Orotate phosphoribosyltransferase is an enzyme of pyrimidine biosynthesis. The target here is a Flavobacteriales sequence listed under that name, possibly a single domain, and its partner is a 92-residue minibinder.

Target: MKLISDISQVSLIDKVLFDKLCLIENYKKIMPENVSKFKIIDEESFIFSIKGMPAIKLKISEKNMPSKIVLKSLDSKIDFSLTGFISPSNDEKSLFHLEFDGNLNPMLQMMVKNPLQSFINDLSKNNNNLN

Starting binder: DFERLIEVLKRVRERLKKRNPKKKKIKAILRYFIKMAEAEPDEEVEIPEEERELLEKFAEKFYEIIFEEGGFDINSEEDIDRLVDAFEEIVQ

The two are predicted to dock like this:
Amino acid sequence: MKLISDISQVSLIDKVLFDKLCLIENYKKIMPENVSKFKIIDEESFIFSIKGMPAIKLKISEKNMPSKIVLKSLDSKIDFSLTGFISPSNDEKSLFHLEFDGNLNPMLQMMVKNPLQSFINDLSKNNNNLN
Amino acid sequence: DFERLIEVLKRVRERLKKRNPKKKKIKAILRYFIKMAEAEPDEEVEIPEEERELLEKFAEKFYEIIFEEGGFDINSEEDIDRLVDAFEEIVQ
């Protein structure tokens, strides 16, 4: 299953946005309102829940300055990744979006498609909280 | 737990069969939904295109009730009945 978020314009240049997204504490600032139990585990990982779903642990697994950051699931029966893509928009701004990629059975795909799509759209838009 | 979600669906199916013994559409939809739940990620489950929209509505409602704050108790007759009632509403 692959999902792609809306593209968000962020009032930070690509290098600055990238540097902020490399700091794990900044992920708390971009979590949507329907996320609960957000907790930083270490310098590269955190745990959270969407609408009471089982907790999800993510770790930054790849940093390609300034254009790409990959988060991968940890300690989960479902292997998935959440990739942030950053590109310049102009001298003061960047474009950001997220891509979800995971192996889910057909029922799980149908169940979580809409809440996951909303989550990655909101997470992408909330990158403006990093100004 | 994924196996618990399949068990919940099977309990809902049995309760709906008792309430609505003549509604073939409900039985067919739940059979497809359970087959999808038991499938592997790479496994294709053939679904009649005319049933896809209804299956998506079932899946959305299942998510809403199972993961709503306050929790869902698989052993609670009341919680199972909430799912049954919601699924009946979708097919009416």
């Amino acid at each position: 299953m692959k999902l792609i978020s809306d593209i968000s314009q962020v009032s930070l240049i690509d290098k600055v946005l990238f540097d902020k997204l490399c700091l794990i504490e900044n992920y708390k600032k971009i979590m949507p309102e329907n996320v609960s139990k957000f907790k930083i585990i270490d310098e590269e990982s955190f745990i959270f829940s969407i609408k009471g779903m089982p907790a999800i642990k993510l770790k930054i697994s790849e940093k390609n300055m300034p254009s790409k950051i990959v988060l991968k699931s940890l300690d989960s029966k479902i292997d998935f990744s959440l990739t942030g893509f950053i590109s310049p928009s102009n001298d003061e701004k960047s474009l950001f979006h997220l891509e979800f990629d995971g192996n889910l059975n057909p029922m799980l795909q149908m169940m979580v498609k809409n809440p996951l799509q909303s989550f990655i759209n909101d997470l992408s838009k909330n990158n403006n909280n990093l100004n | 737990d994924f196996e618990r979600l399949i068990e919940v669906l099977k309990r809902v199916r049995e309760r709906l069969k008792k309430r609505n013994p003549k509604k073939k559409k409900i039985k067919a939809i739940l059979r497809y939904f359970i087959k999808m739940a038991e499938a592997e990620p790479d496994e294709e489950v053939e679904i009649p295109e005319e049933e896809r929209e209804l299956l998506e509505k079932f899946a959305e409602k299942f998510y809403e009730i199972i993961f709503e704050e306050g929790g869902f108790d698989i052993n609670s007759e009341e919680d199972i009945d909430r799912l049954v009632d919601a699924f009946e509403e979708i097919v009416q």

The site centers on target residues N103 to P115, a loop leading into a helical stretch that includes M107, M110 and M111. Loops carrying G52, M53, P54 and K77 lie alongside.

Every structure and binding outcome here is a computed prediction rather than a measurement. Each step changes residues of the template, the best binder so far.

## Step 1: A59F/E60F/F67V

In the binder's third helix, A59 rests against target M110 and M111, E60 hydrogen-bonds to N114, and F67 meets M53. Where does A59F/E60F/F67V stand relative to the template?

Result: Far behind in predicted binding. The variant cannot be placed reliably on the target, so its contacts offer no explanation. Crowding by a ring at position 59 is one possibility.

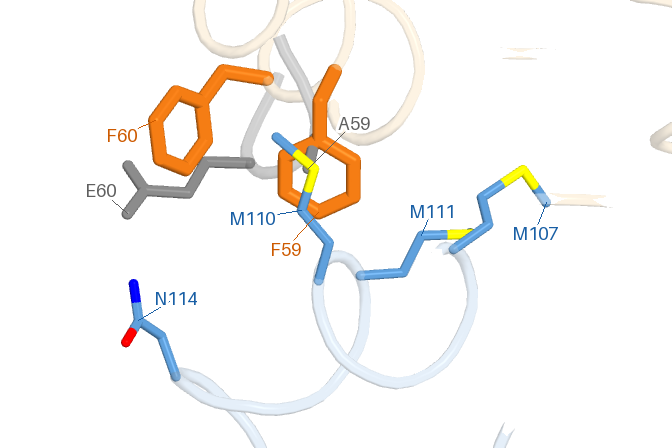
A59F and E60F near target M107, M110, M111 and N114, with old side chains gray, new ones orange and target residues blue. Dashes in these pictures mark polar contacts in a single prediction; the text counts only contacts that most of the models share.

## Step 2: M36Y/Y63H

Binder M36, in the second helix, touches target P106, M107 and M110 and shares a backbone hydrogen bond with M107. Binder Y63 covers M53, M111, V112 and P115. Should M36Y/Y63H be avoided?

Result: Yes, predicted binding drops sharply. Again no dependable binding mode emerges. Both changes alter broad nonpolar contacts, so either could be responsible.

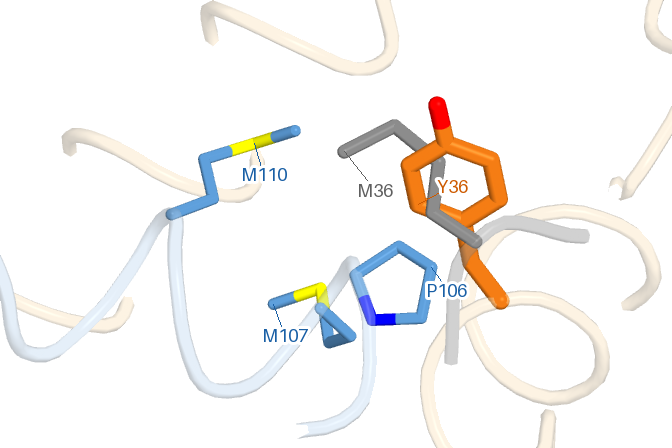
M36Y beside target P106, M107 and M110.

## Step 3: L16V/N20S/E60D

Binder L16 and N20 have no consistent contact with the target, while E60 bonds to target N114. Does L16V/N20S/E60D bring stronger binding?

Result: Yes, stronger binding is predicted, and this becomes the template. V16 and S20 stay off the interface, and the shorter D60 only grazes N114. The hydrogen bond seems dispensable, but the contacts don't explain the gain.

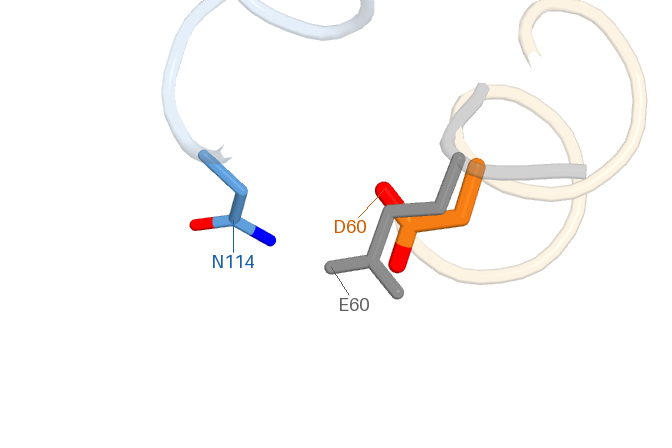
E60D beside target N114.

## Step 4: D1S/Y63R

Binder D1 makes no lasting contact, and Y63 now lies against target M53, M111 and P115. If the budget only covers improvements, does D1S/Y63R qualify?

Result: It qualifies; computed binding goes up, and both changes are kept. R63 retains those contacts and adds a hydrogen bond to the backbone of M111. S1 brushes target K77, and binder F67 picks up P54. Arginine plausibly suits this spot because its long stem covers nonpolar surface while its tip donates a hydrogen bond.

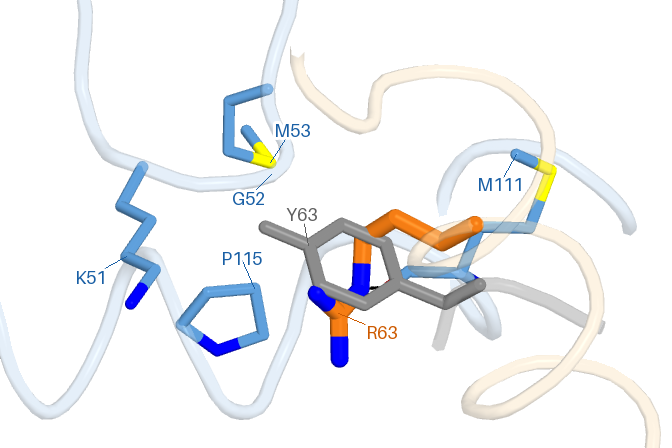
Y63R among target K51, G52, M53, M111 and P115.

## Step 5: F2L/M36L/A59P

Binder F2 leans on target L108, M36 on P106, M107 and M110, and A59 on M110 and M111. What is the expected outcome of F2L/M36L/A59P?

Result: Likely much impaired. Those contacts all survive, L2 adds target N105, and L36 makes a backbone hydrogen bond with M107, so lost contacts are not the explanation. Proline, lacking a backbone NH, may destabilize the third helix.

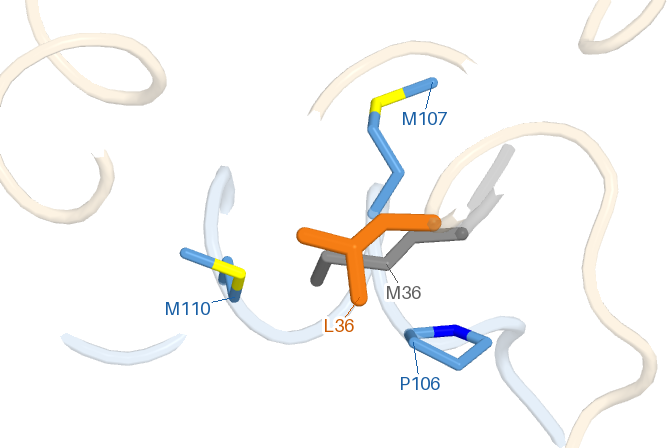
M36L beside target P106, M107 and M110.

## Step 6: F33L/R63L/F67S

Binder F33 skims target M107 and M110. R63 touches M53, M111 and P115 and bonds to the M111 backbone, while F67 covers M53 and P54. Would F33L/R63L/F67S hurt the binder's grip?

Result: Yes, it is predicted to weaken binding greatly. L33 behaves much like F33. L63 gains G52 but gives up P115 and the hydrogen bond, and S67 reaches only G52. Losing both a polar anchor and a ring's coverage probably accounts for the drop.

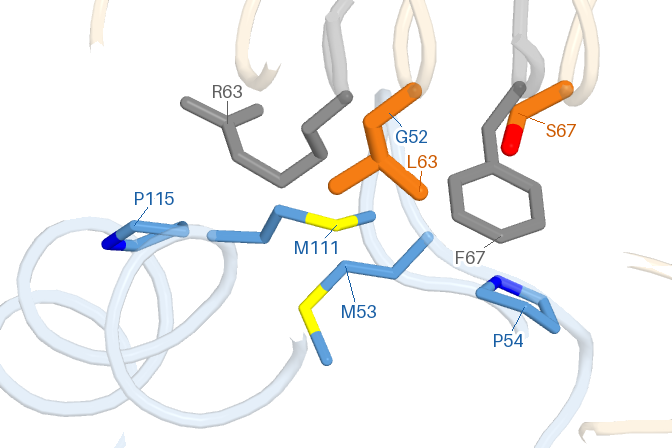
R63L and F67S near target G52, M53, P54, M111 and P115.

## Step 7: A37L/E40L/P41A

Binder A37 touches target M107, and its backbone bonds to N105. In the following loop, E40 grazes P106, while P41 meets N103 and L104 and bonds through its backbone to Q109. How does A37L/E40L/P41A compare with the template?

Result: Far behind in modelled binding. L37 keeps alanine's contacts and L40 stays marginal, but A41 holds only N103. Binder L55 gains M107, while L5 loses it and R63 loses M53. Proline's rigidity may have helped seat the loop.

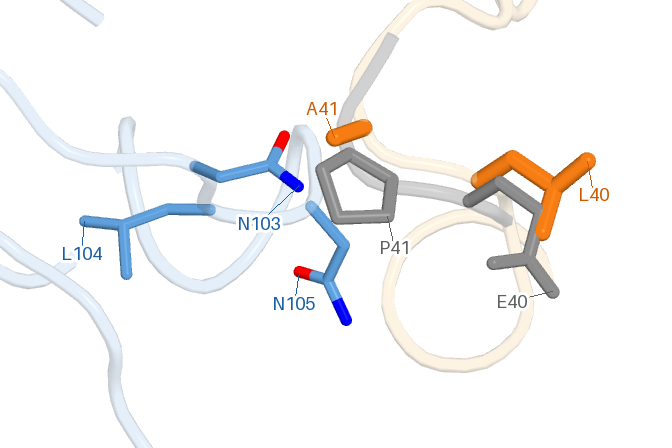
P41A and E40L near target N103, L104 and N105.

## Step 8: M36Q/A37M/L55S

Binder M36 spans target P106, M107 and M110, A37 touches M107 and bonds to N105, and L55 meets M110. Is M36Q/A37M/L55S one to avoid?

Result: Yes, computed binding falls steeply. Q36 bonds to the M107 backbone but loses M110, M37 reaches L108 but drops the N105 bond, and S55 still meets M110. Binder F33 and F62 gain contacts while L5, A39 and P41 lose some. Extra bulk at 37 and polar groups facing methionine may shift the fit.

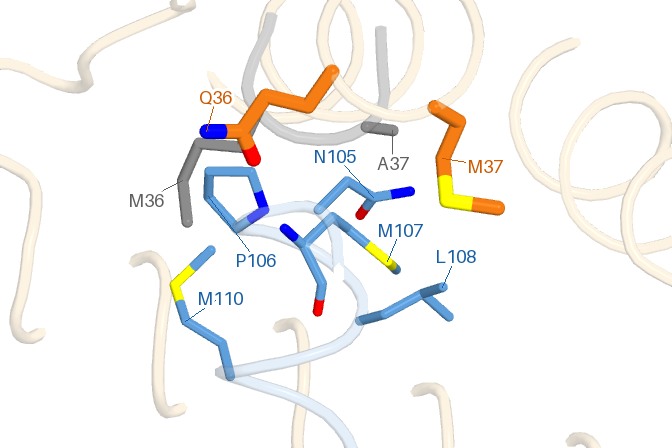
M36Q and A37M near target N105, P106, M107, L108 and M110.

## Step 9: R52M/F67L

Binder R52 makes glancing contact with target M110, and F67 covers M53 and P54. Does R52M/F67L strengthen binding?

Result: No, predicted binding weakens greatly. M52 settles against M110 and binder F2 gains M107, but L67 trades P54 for G52 and R63 loses M53. Valine, serine and leucine at 67 have all accompanied large losses, suggesting this surface favors a larger side chain.

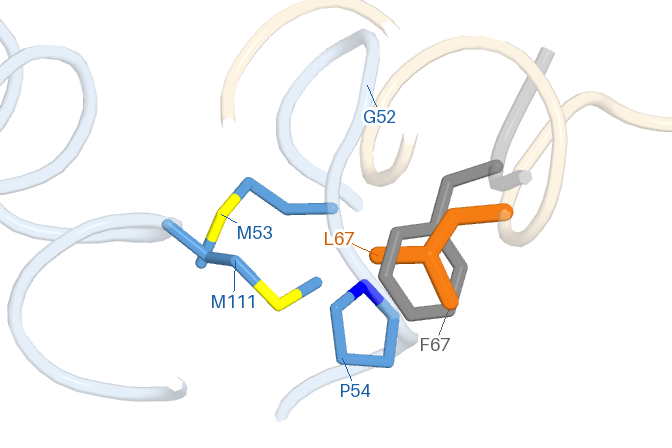
F67L near target G52, M53, P54 and M111.

## Step 10: L5V/F58M

Binder L5, in the first helix, touches target M107, while F58 has no regular partner on the target. Does L5V/F58M make the cut as an improvement?

Result: It does; modelled binding rises, giving a new template. V5 contacts M111 instead, M58 stays off the interface, and binder R63 gains V112. The helices may settle more snugly, though neither change is tested alone.

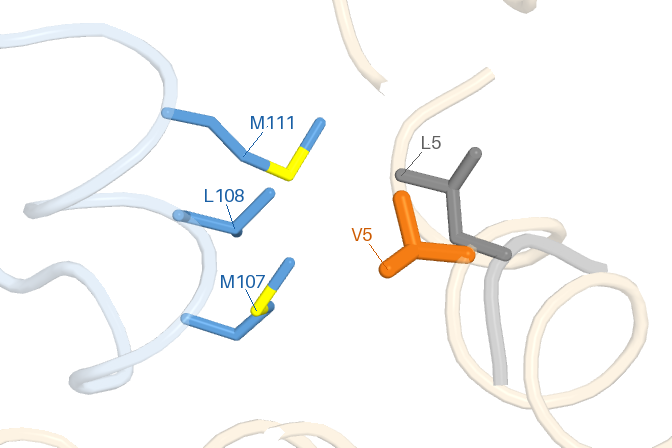
L5V near target M107, L108 and M111.

## Step 11: D60F/F62Y

Binder D60 lightly touches target M110, M111 and N114, and F62 presses against M107 and M111. What should we expect from D60F/F62Y?

Result: Binding is likely far poorer. F60 finds no stable contact. Y62 keeps both methionines, but binder V5 loses M111 and R63 loses V112. Tyrosine's hydroxyl may fit badly in these nonpolar surroundings, although F60 also featured in the loss at step 1.

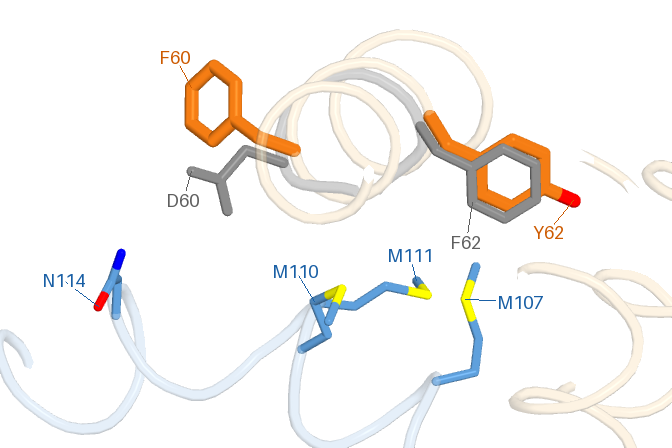
F62Y and D60F near target M107, M110, M111 and N114.

## Step 12: D42G/E64K

Neither D42, in a binder loop, nor E64, in the third helix, consistently touches the target. Would D42G/E64K loosen the grip?

Result: Yes, weaker binding is predicted. K64 stays clear, while the G42 backbone forms hydrogen bonds with target N103 and the L104 backbone. These gains don't explain a loss; added loop flexibility or the shift in charge might.

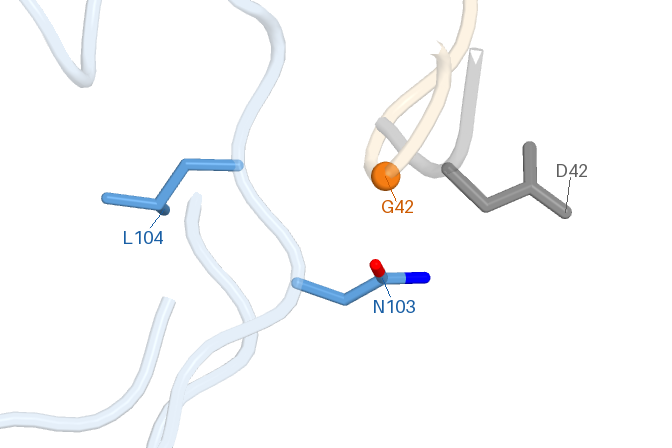
D42G beside target N103 and L104.

## Step 13: P21G/E40K/F67W

Binder P21 sits off the interface, E40 grazes target P106, and F67 now covers G52, M53 and P54. Where does P21G/E40K/F67W land?

Result: Ahead in predicted binding, so all three changes carry forward. G21 and K40 engage the target no more than their predecessors. W67 keeps its loop contacts and adds M111 and V112. Its larger ring system bridges the target's loop and helix, the likeliest source of the gain.

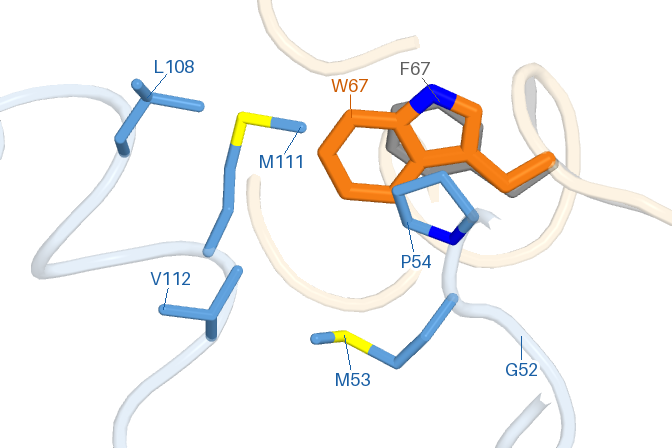
F67W among target G52, M53, P54, L108, M111 and V112.

## Step 14: R52M/W67F

Binder R52 brushes target M110, and W67 spans G52, M53, P54, M111 and V112. Should we steer clear of R52M/W67F?

Result: Yes, modelled binding drops. M52 remains marginal, and F67 loses M111 and V112. That fits the bridging idea, though R52M was also part of the loss at step 9.

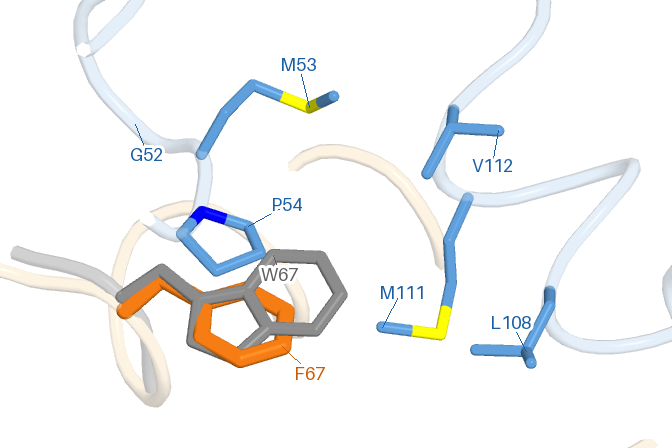
W67F near target G52, M53, P54, L108, M111 and V112.

## Step 15: F33M/W67F

Binder F33 rests on target M107, and W67 links the G52 to P54 loop with M111 and V112. Does F33M/W67F bind more strongly?

Result: No, computed binding weakens. M33 keeps M107, but F67 holds only M53 and P54. Two losses sharing W67F, with different accompanying changes, support tryptophan here without isolating its effect.

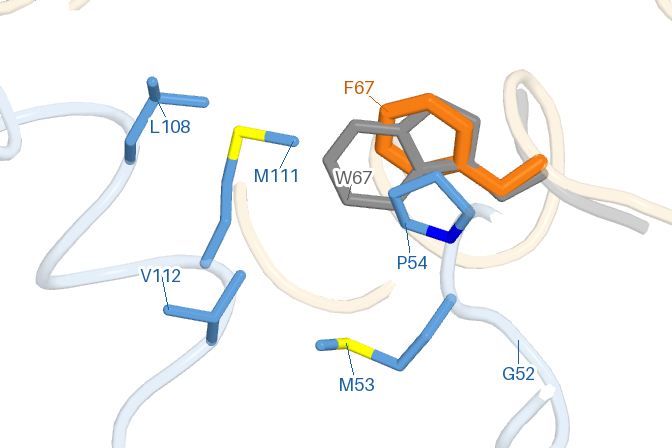
W67F shown with target G52, M53, P54, L108, M111 and V112.

## Step 16: E3G/E53D

Binder E3 lies against target K77, while binder E53 has no persistent contact. Does E3G/E53D earn a place on an improvements-only budget?

Result: It doesn't; predicted binding is about flat, and the template stays. G3 loses K77 and D53 remains off the interface, so that peripheral contact appears to matter little.

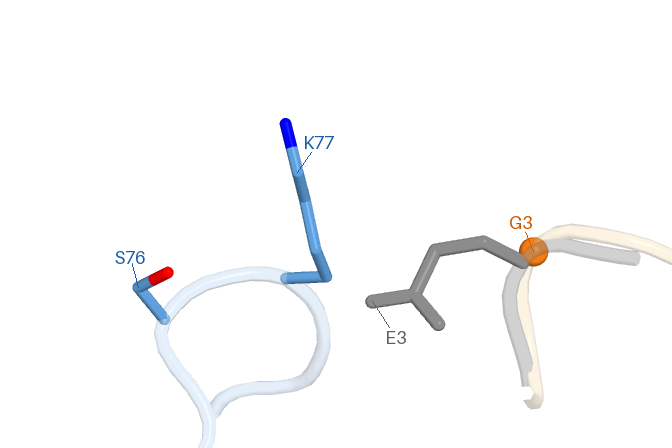
E3G near target S76 and K77.

## What this target wants

The best design comes from step 13 and carries D1S/L5V/L16V/N20S/P21G/E40K/F58M/E60D/Y63R/F67W. It is predicted to bind far better than the starting binder, with a confidently modelled interface.

Final binder: SFERVIEVLKRVRERVKKRSGKKKKIKAILRYFIKMAEAKPDEEVEIPEEERELLEKMADKFREIIWEEGGFDINSEEDIDRLVDAFEEIVQ

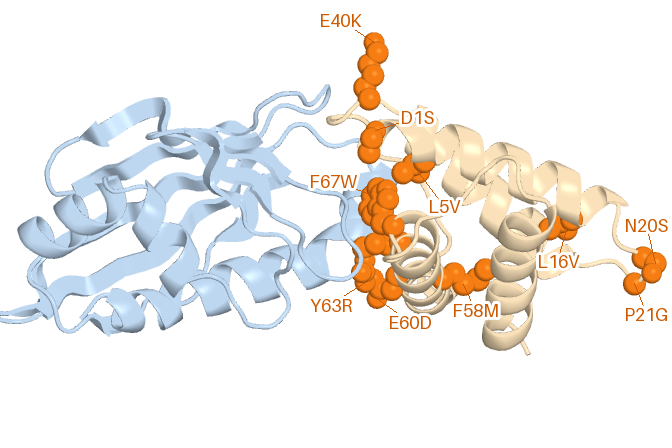
The final complex, with the target pale blue, the binder pale orange and side chains that differ from the start as orange spheres.

The predictions favor nonpolar cover for the target's methionines. Binder L9, F33, M36, A37 and F62 surround M107; M36, L55 and A59 meet M110; and V5, A59 and F62 meet M111. At one edge, they favor proline at binder position 41, against target N103 and L104, with backbone hydrogen bonds from A37 to N105 and P41 to Q109. At the other, they favor arginine at 63, bonding to the M111 backbone, and tryptophan at 67, bridging the M53 loop and the helix.

Since changes always came in groups, the cautions are inferences. The predictions lean against enlarging the alanines at binder positions 37 and 59, replacing M36 or P41, putting phenylalanine at 60 or a hydroxyl at 62, and shortening the side chains at 63 and 67.